The target is 7,8-dihydroneopterin aldolase from an Acidobacteriota bacterium.

Target sequence: MGDAGLEPAFFLARPSSIESVEREAAVPGREREERITLSGIKLRPRIGVSPGERRLPQPCEADVTLWGDFQAAARADALDQTVDYSAVLARVESTANSREYNLIETLARAIARAVLEAFPVRRVEVRLRKRPASLKARIDFVEVVLEEN

Starting minibinder sequence: GAAEELNKYSPEEFEKHPEILEEIFSKVEKEYGLKEQAKKLLIGFKTLLEADDPYDQKIVAAYILSEAEEAPEDLREAVKRQVERILEVKRRRQ

Structure prediction before any mutation:
Amino acid sequence: MGDAGLEPAFFLARPSSIESVEREAAVPGREREERITLSGIKLRPRIGVSPGERRLPQPCEADVTLWGDFQAAARADALDQTVDYSAVLARVESTANSREYNLIETLARAIARAVLEAFPVRRVEVRLRKRPASLKARIDFVEVVLEEN
Amino acid sequence: GAAEELNKYSPEEFEKHPEILEEIFSKVEKEYGLKEQAKKLLIGFKTLLEADDPYDQKIVAAYILSEAEEAPEDLREAVKRQVERILEVKRRRQ
């Protein structure tokens, strides 16, 4: 089974130690480091543990990070070999708007699963921030971070 | 204008005639050009008027005030005043 990524271009940069070089040179980890992030996605889900709050479109933001094989698309400058970020954004928005949610963890996991299922990526991370008006004087937001693979 | 009309009615009048809130926030949208903000404030006030649980009332009131923060001053003050009136009525009923 072939490595999904490109053959590594050996770096001319010198590592800090020989042990560091051996670990940094491990081939199976190359594609795991490449990612695309949709940052600051503005969402207005109906979310909260209180019935009244759940009726209200809450100000939330999400960062969605995708891991996959993006080296071939970048080298060939080929759109058909990469992930359509507009389609990813649309999937995130539709998931957030599809129902009411109690917990930000539930919404974040629903987003991660929906994106993982719809796009050819091997791992999805969601960072979801909710800014509860009732806590505005004491915190900026509550954030959940989770992954699906 | 629409801000003065929001303050014209008591919470009890809004409860008896919920269509008045819809009319007022339709005017807010037209007068201030605040389409999405007017919608959020409308659902906020409707939700607050219907809220029976004091914890729910506190959260919904905070939401309304937060969504009005960047509104023009006359609208923001009218919203604050009416939220205070509604919360006072609900406290008396406890």

All structures and binding outcomes described here are computer predictions, not laboratory measurements.

## Mutant 1: Gly44 to alanine

The first mutant puts alanine in place of Gly44, in the binder's fourth helix, and the change is predicted to be harmless. Glycine only grazes the target's Leu56, whereas alanine rests its methyl group against it. The binder's Tyr55 also comes to lie against the target's Ser50. These small additions bring no clear benefit, so the starting design remains the baseline.

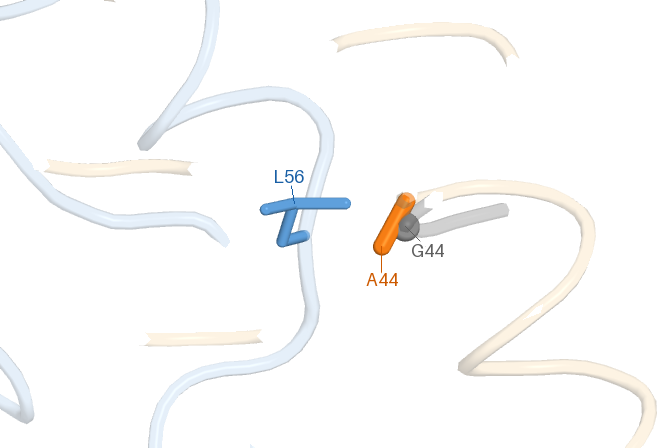
Alanine in place of binder Gly44 beside target Leu56, with the old residue in gray, the new one in orange and the target in blue. Here and below, any dashes link polar atoms that lie close in one sampled model; a bond that most other predictions lack is treated as absent in the text.

## Mutant 2: Asp56 to valine

Valine in place of Asp56, in the binder's fifth helix, is predicted to destabilize the complex severely. Aspartate makes hydrogen bonds to the target's Ser50 and to the backbone of its Gly52. Valine's hydrocarbon side chain can make neither, which may be why the mutant has no reliable binding position.

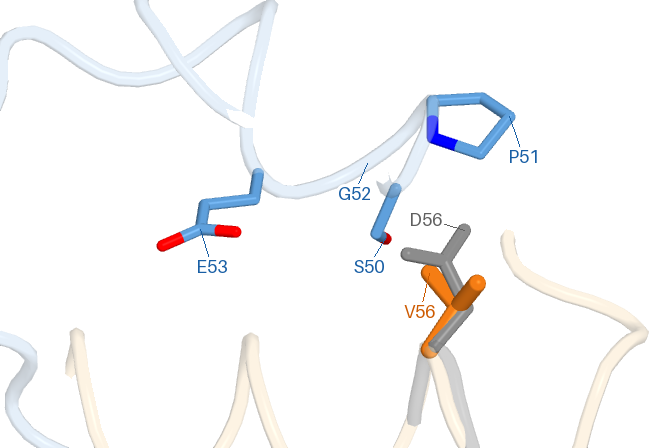
Valine in place of Asp56, overlaid on the baseline pose near target Ser50, Pro51, Gly52 and Glu53.

## Mutant 3: Ala62 to valine

With valine in place of Ala62, also in the binder's fifth helix, the prediction is a much less stable complex. Both side chains sit against the target's Ala133 and Ser134, so the contacts do not explain the loss. Valine branches right next to the backbone and suits helices less well than alanine, which could contribute.

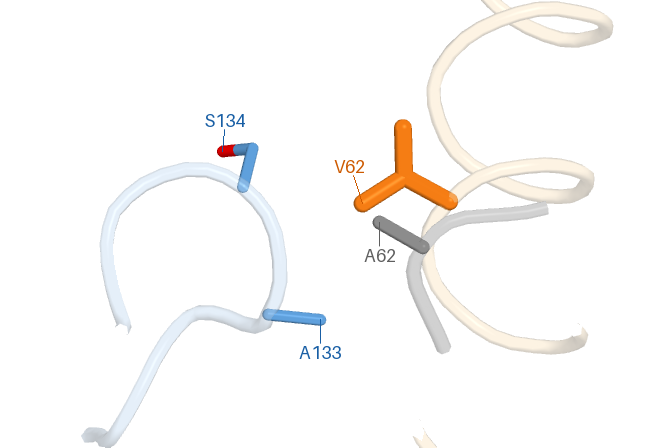
Valine in place of Ala62, next to target Ala133 and Ser134.

## Mutant 4: Asp56 to alanine

Alanine in place of the binder's Asp56 is predicted to be very harmful, and leaves the binding position uncertain. Alanine is small and favors helices, so bulk or branching is an unlikely cause. Like valine, it lacks the carboxylate that bonds to the target's Ser50 and Gly52, suggesting that this polar group anchors the binder.

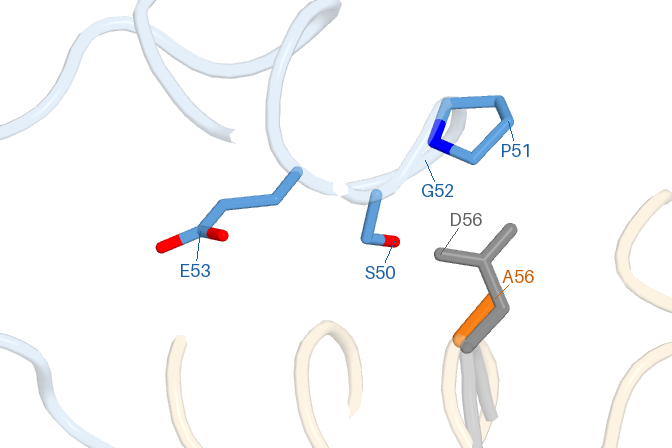
Alanine in place of Asp56, superimposed on the baseline pose with target Ser50 through Glu53.

## Mutant 5: Ala62 to leucine

Putting leucine in place of the binder's Ala62 is predicted to destabilize the complex greatly. Alanine fits against the target's Ala133 and Ser134, but with leucine no dependable arrangement of the two proteins emerges. Leucine is comfortable in helices, so helix preference cannot explain both this result and valine's. Their forked side chains may fit poorly against this target loop.

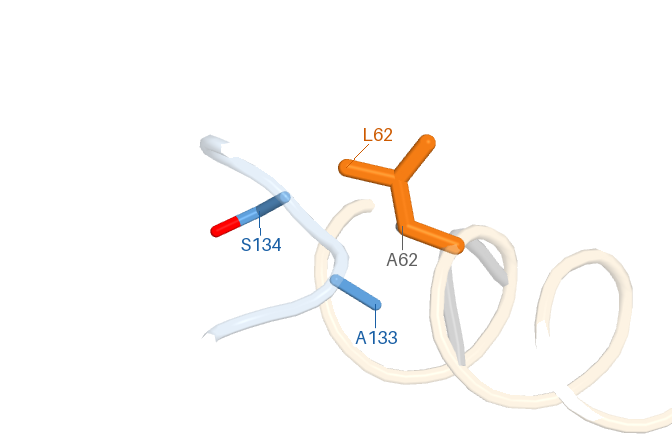
Leucine in place of Ala62, laid onto the baseline pose by target Ala133 and Ser134.

## Mutant 6: Glu50 to methionine

Methionine in place of Glu50, in the binder's fourth helix, is predicted to do serious harm. Glutamate forms a salt bridge, a pairing of opposite charges, with the target's Arg55. Methionine is similarly long and flexible but neutral, and the mutant cannot be placed on the target with any certainty. The charge is probably what matters.

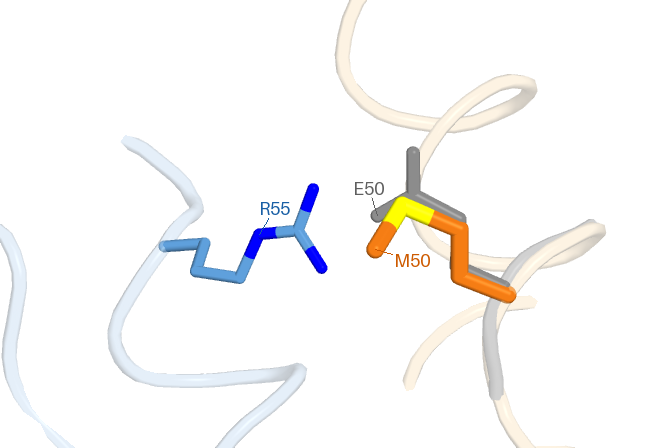
Methionine in place of Glu50, overlaid on the baseline pose beside target Arg55.

## Mutant 7: Ala62 to phenylalanine

Phenylalanine in place of the binder's Ala62 is predicted to be harmless. The ring lies against the target's Ala133 and Ser134, as alanine does, although the binder's Ser66 loses its hydrogen bond to the target's Lys136. Size alone therefore cannot explain the valine and leucine results; perhaps a flat ring finds room where their branches do not. With nothing gained, the baseline keeps alanine.

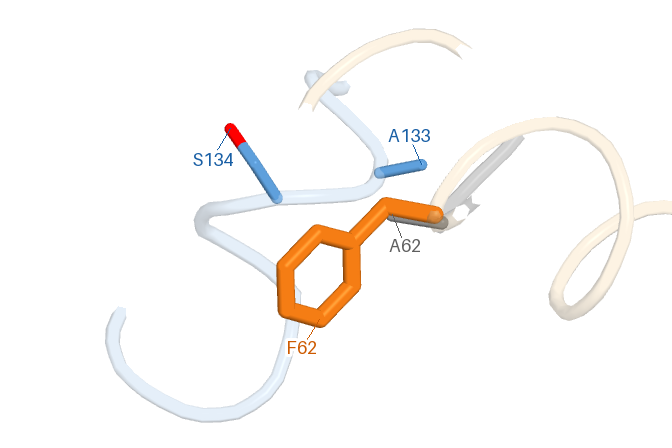
Phenylalanine in place of Ala62, with target Ala133 and Ser134.

## Mutant 8: Glu67 to arginine

A large loss of stability is predicted for arginine in place of Glu67, in the binder's fifth helix. Glutamate makes a salt bridge with the target's Arg44. Reversing the charge removes that attraction and would bring two positive groups together, a likely reason why this mutant has no convincing bound structure.

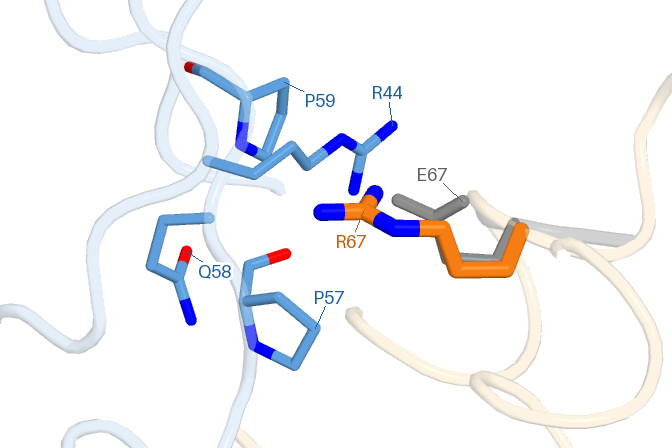
Arginine in place of Glu67, superimposed on the baseline pose near target Arg44, Pro57, Gln58 and Pro59.

## Mutant 9: Ala51 to phenylalanine

Phenylalanine in place of Ala51, in the loop after the binder's fourth helix, is predicted to stabilize the complex. Alanine makes no lasting contact, while the ring reaches Pro51, Gly52 and Arg55 in a short target helix. Proline and glycine offer surfaces that an aromatic ring can cover closely, which plausibly explains the gain.

Two further contacts appear, between binder Ile43 and target Pro57 and between binder Tyr55 and target Ser50. This mutant becomes the baseline.

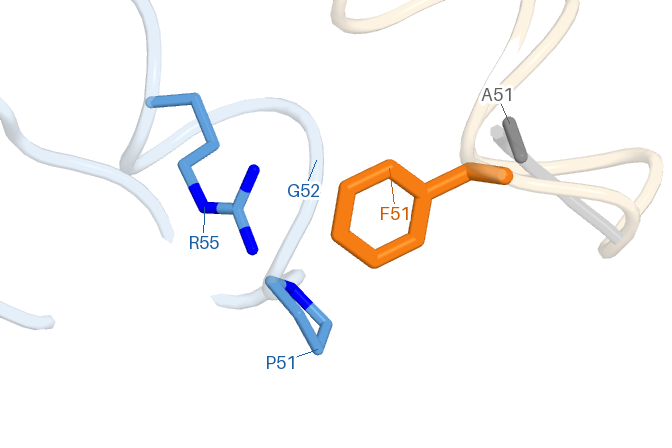
Phenylalanine in place of binder Ala51, with target Pro51, Gly52 and Arg55.

## Mutant 10: Tyr63 to phenylalanine

Phenylalanine in place of Tyr63, in the binder's fifth helix, is predicted to be highly harmful compared with the new baseline. Tyrosine leans on the target's Leu56 and Pro57 and forms a hydrogen bond to the Pro57 backbone. The change removes only the hydroxyl group, yet the binding position becomes unreliable. That bond seems to help hold the binder in place.

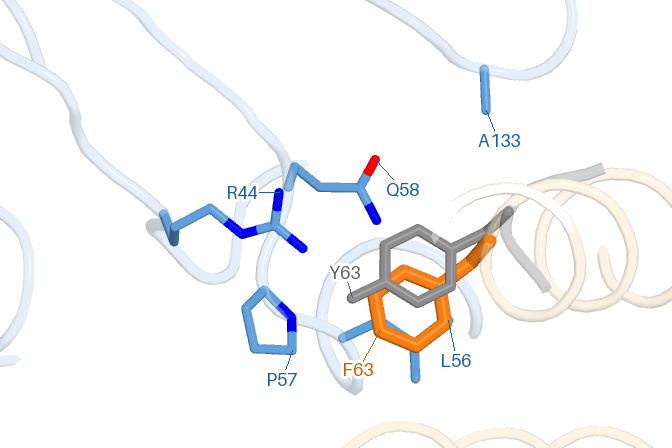
Phenylalanine in place of Tyr63, among target Arg44, Leu56, Pro57, Gln58 and Ala133.

## Mutant 11: Lys40 to tryptophan

Tryptophan in place of Lys40, in the binder's fourth helix, is predicted to stabilize the complex greatly. Lysine touches the target's Arg44, putting two positive charges close together. Tryptophan keeps that contact without the charge and extends to the target's Pro57, while the binder's Tyr63 gains a contact with the target's Gln58.

Aromatic rings pair well with both arginine and proline, so relief of repulsion and better packing may each contribute. The baseline now carries Trp40 and Phe51.

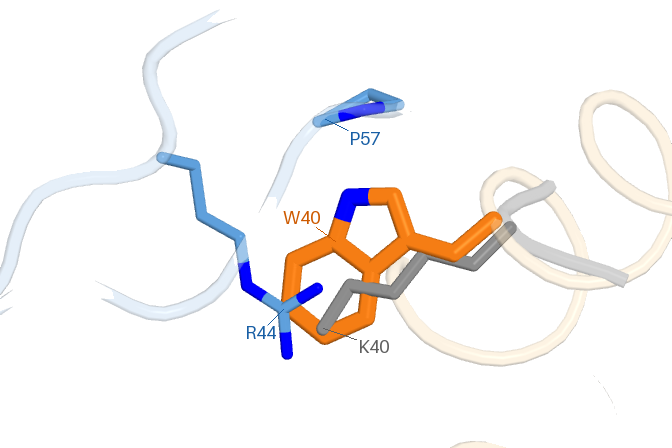
Tryptophan in place of Lys40, beside target Arg44 and Pro57.

## Mutant 12: Ala62 to serine

Serine in place of the binder's Ala62 is predicted to leave stability about the same. It is nearly as small as alanine and touches the same target residues, Ala133 and Ser134. Its hydroxyl group adds no hydrogen bond to the target, and the change is not carried forward.

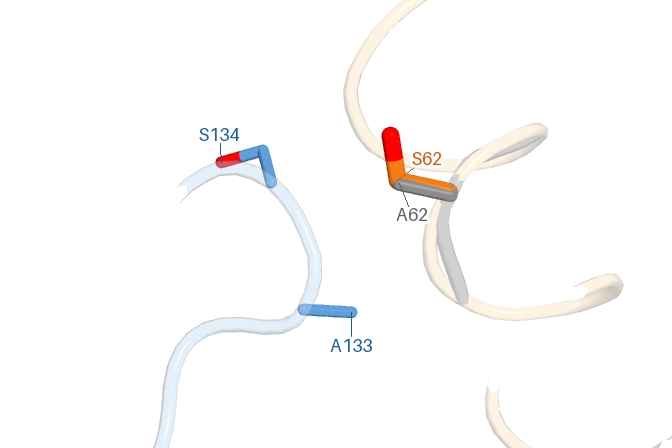
Serine in place of Ala62, next to target Ala133 and Ser134.

## Mutant 13: Tyr63 to phenylalanine, with Trp40

Phenylalanine in place of the binder's Tyr63, now on the baseline containing Trp40, is predicted to destabilize the complex, though less severely than before. The ring stays against the target's Leu56 and Pro57 but loses the backbone hydrogen bond and the contact with Gln58. Trp40 may cushion the loss, but both backgrounds favor tyrosine's hydroxyl group.

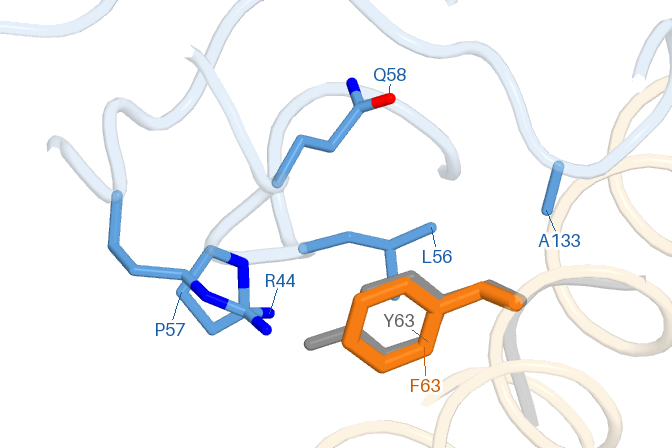
Phenylalanine in place of Tyr63 in the Trp40 binder, with target Arg44, Leu56, Pro57, Gln58 and Ala133.

## Mutant 14: Thr47 to tyrosine

Tyrosine in place of Thr47, in the binder's fourth helix, is predicted to be very harmful. Threonine nestles against the target's Gly52, Arg55 and Leu56, whereas tyrosine meets only Arg55. Binder Val60 also loses touch with target Leu56, and binder Tyr63 with target Gln58. The ring is probably too large for a space that is already filled, and disturbs the surrounding fit.

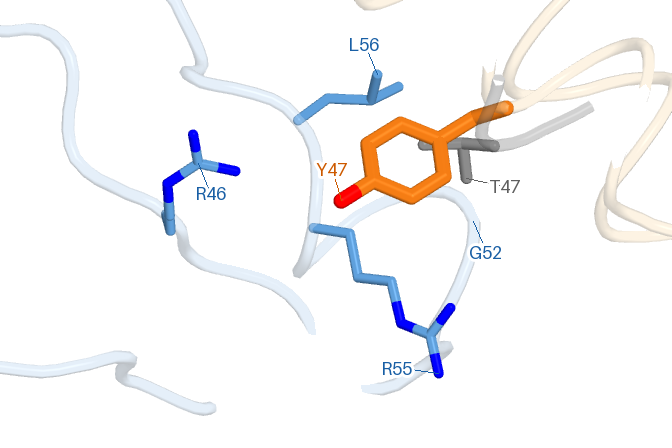
Tyrosine in place of Thr47, near target Arg46, Gly52, Arg55 and Leu56.

## Mutant 15: Glu69 to aspartate

The prediction for aspartate in place of Glu69, in the binder's fifth helix, is a harmless change. Both acids form a salt bridge with the target's Lys136, whose flexible side chain can presumably adjust to a partner one carbon shorter. Glutamate stays in the baseline.

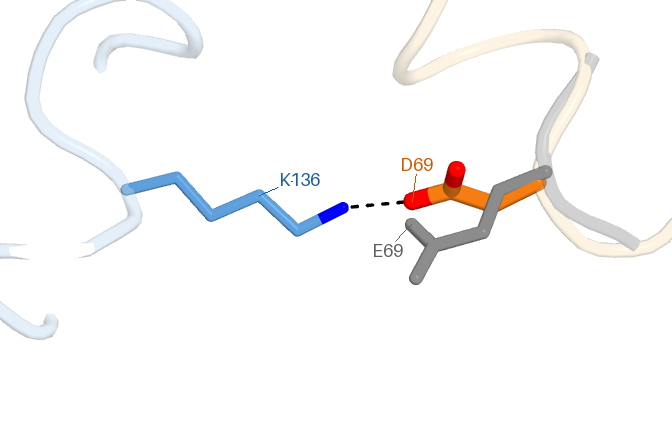
Aspartate in place of Glu69, beside target Lys136.

## Mutant 16: Asp56 to glutamate

Glutamate in place of the binder's Asp56 is predicted to destabilize the complex. It preserves the hydrogen bonds to the target's Ser50 and Gly52 backbone, but loses the snug fit against Gly52 that aspartate has in this baseline. Contacts of binder Tyr55 with target Ser50 and binder Tyr63 with target Gln58 also disappear.

The penalty is milder than those of valine and alanine on the starting design. Together, the three changes suggest that both the carboxylate and its short reach matter.

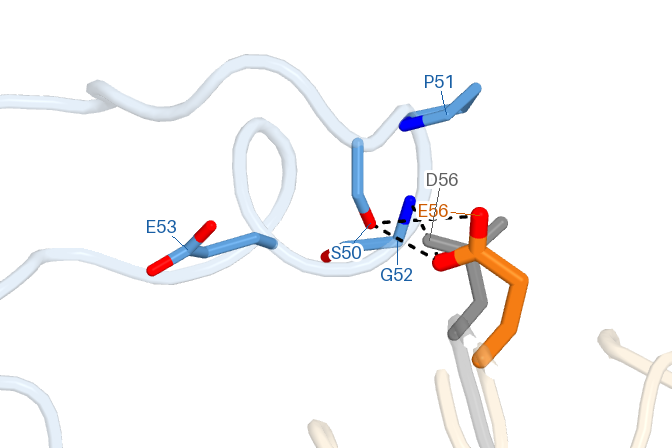
Glutamate in place of Asp56, with target Ser50, Pro51, Gly52 and Glu53.

## Mutant 17: Ile59 to valine

Valine in place of Ile59, in the binder's fifth helix, is predicted to make little difference. Either side chain rests against the target's Glu53, so isoleucine's extra carbon appears dispensable. The binder's Asp56 gains a hydrogen bond to the backbone of that same target residue, without an overall benefit, and the baseline stands.

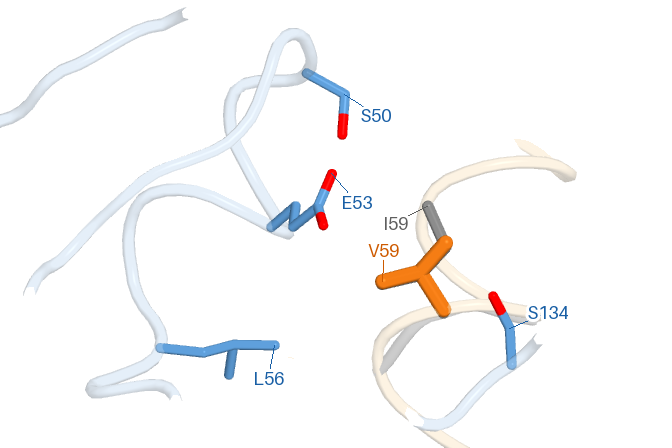
Valine in place of Ile59, among target Ser50, Glu53, Leu56 and Ser134.

## Mutant 18: Glu67 to methionine

Methionine in place of the binder's Glu67 is predicted to be harmful. The salt bridge with the target's Arg44 gives way to a glancing contact. This neutral side chain costs less than arginine did, although on a different baseline, and both results point to a preference for negative charge here. The change is dropped.

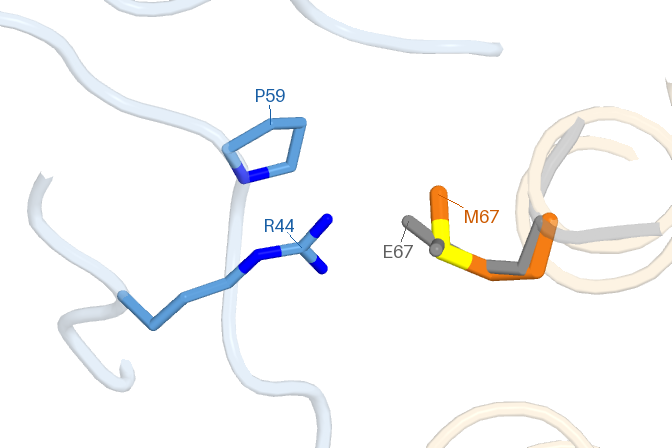
Methionine in place of Glu67, near target Arg44 and Pro59.

## The final design and what the target favors

The best design is mutant 11, with tryptophan in place of Lys40 and phenylalanine in place of Ala51. It is predicted to form a far more stable complex than the starting design, and its interface is modelled with confidence.

Final sequence: GAAEELNKYSPEEFEKHPEILEEIFSKVEKEYGLKEQAKWLLIGFKTLLEFDDPYDQKIVAAYILSEAEEAPEDLREAVKRQVERILEVKRRRQ

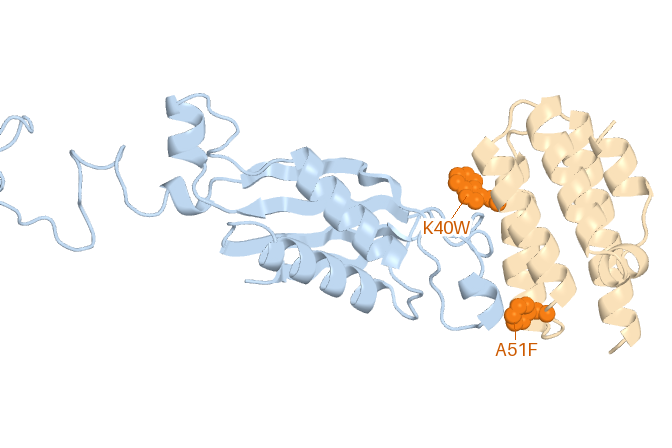
The final complex, with the target in pale blue, the binder in pale orange and the Trp40 and Phe51 side chains as orange spheres.

The predictions favor aromatic rings where the binder can cover more of the target: Trp40 against target Arg44 and Pro57, and Phe51 against target Pro51, Gly52 and Arg55. They also favor precise hydrogen bonds, from the short acid Asp56 to target Ser50 and Gly52, and from the Tyr63 hydroxyl to the target's Pro57 backbone. The target's Arg55 and Arg44 are best met by acids, supplied by binder Glu50 and Glu67.

Binder position 47 appears to need a compact side chain such as threonine. There is more freedom at position 69, which accepts either acid opposite target Lys136, at 59, which takes isoleucine or valine, and at 44, which takes glycine or alanine. Position 62 tolerates alanine, serine or phenylalanine.

The predictions argue against positive charge facing the target's Arg44, a bulky ring at binder position 47, valine or leucine at 62, a longer acid at 56, and any trade of the polar groups at 50, 56, 63 or 67 for purely hydrophobic side chains.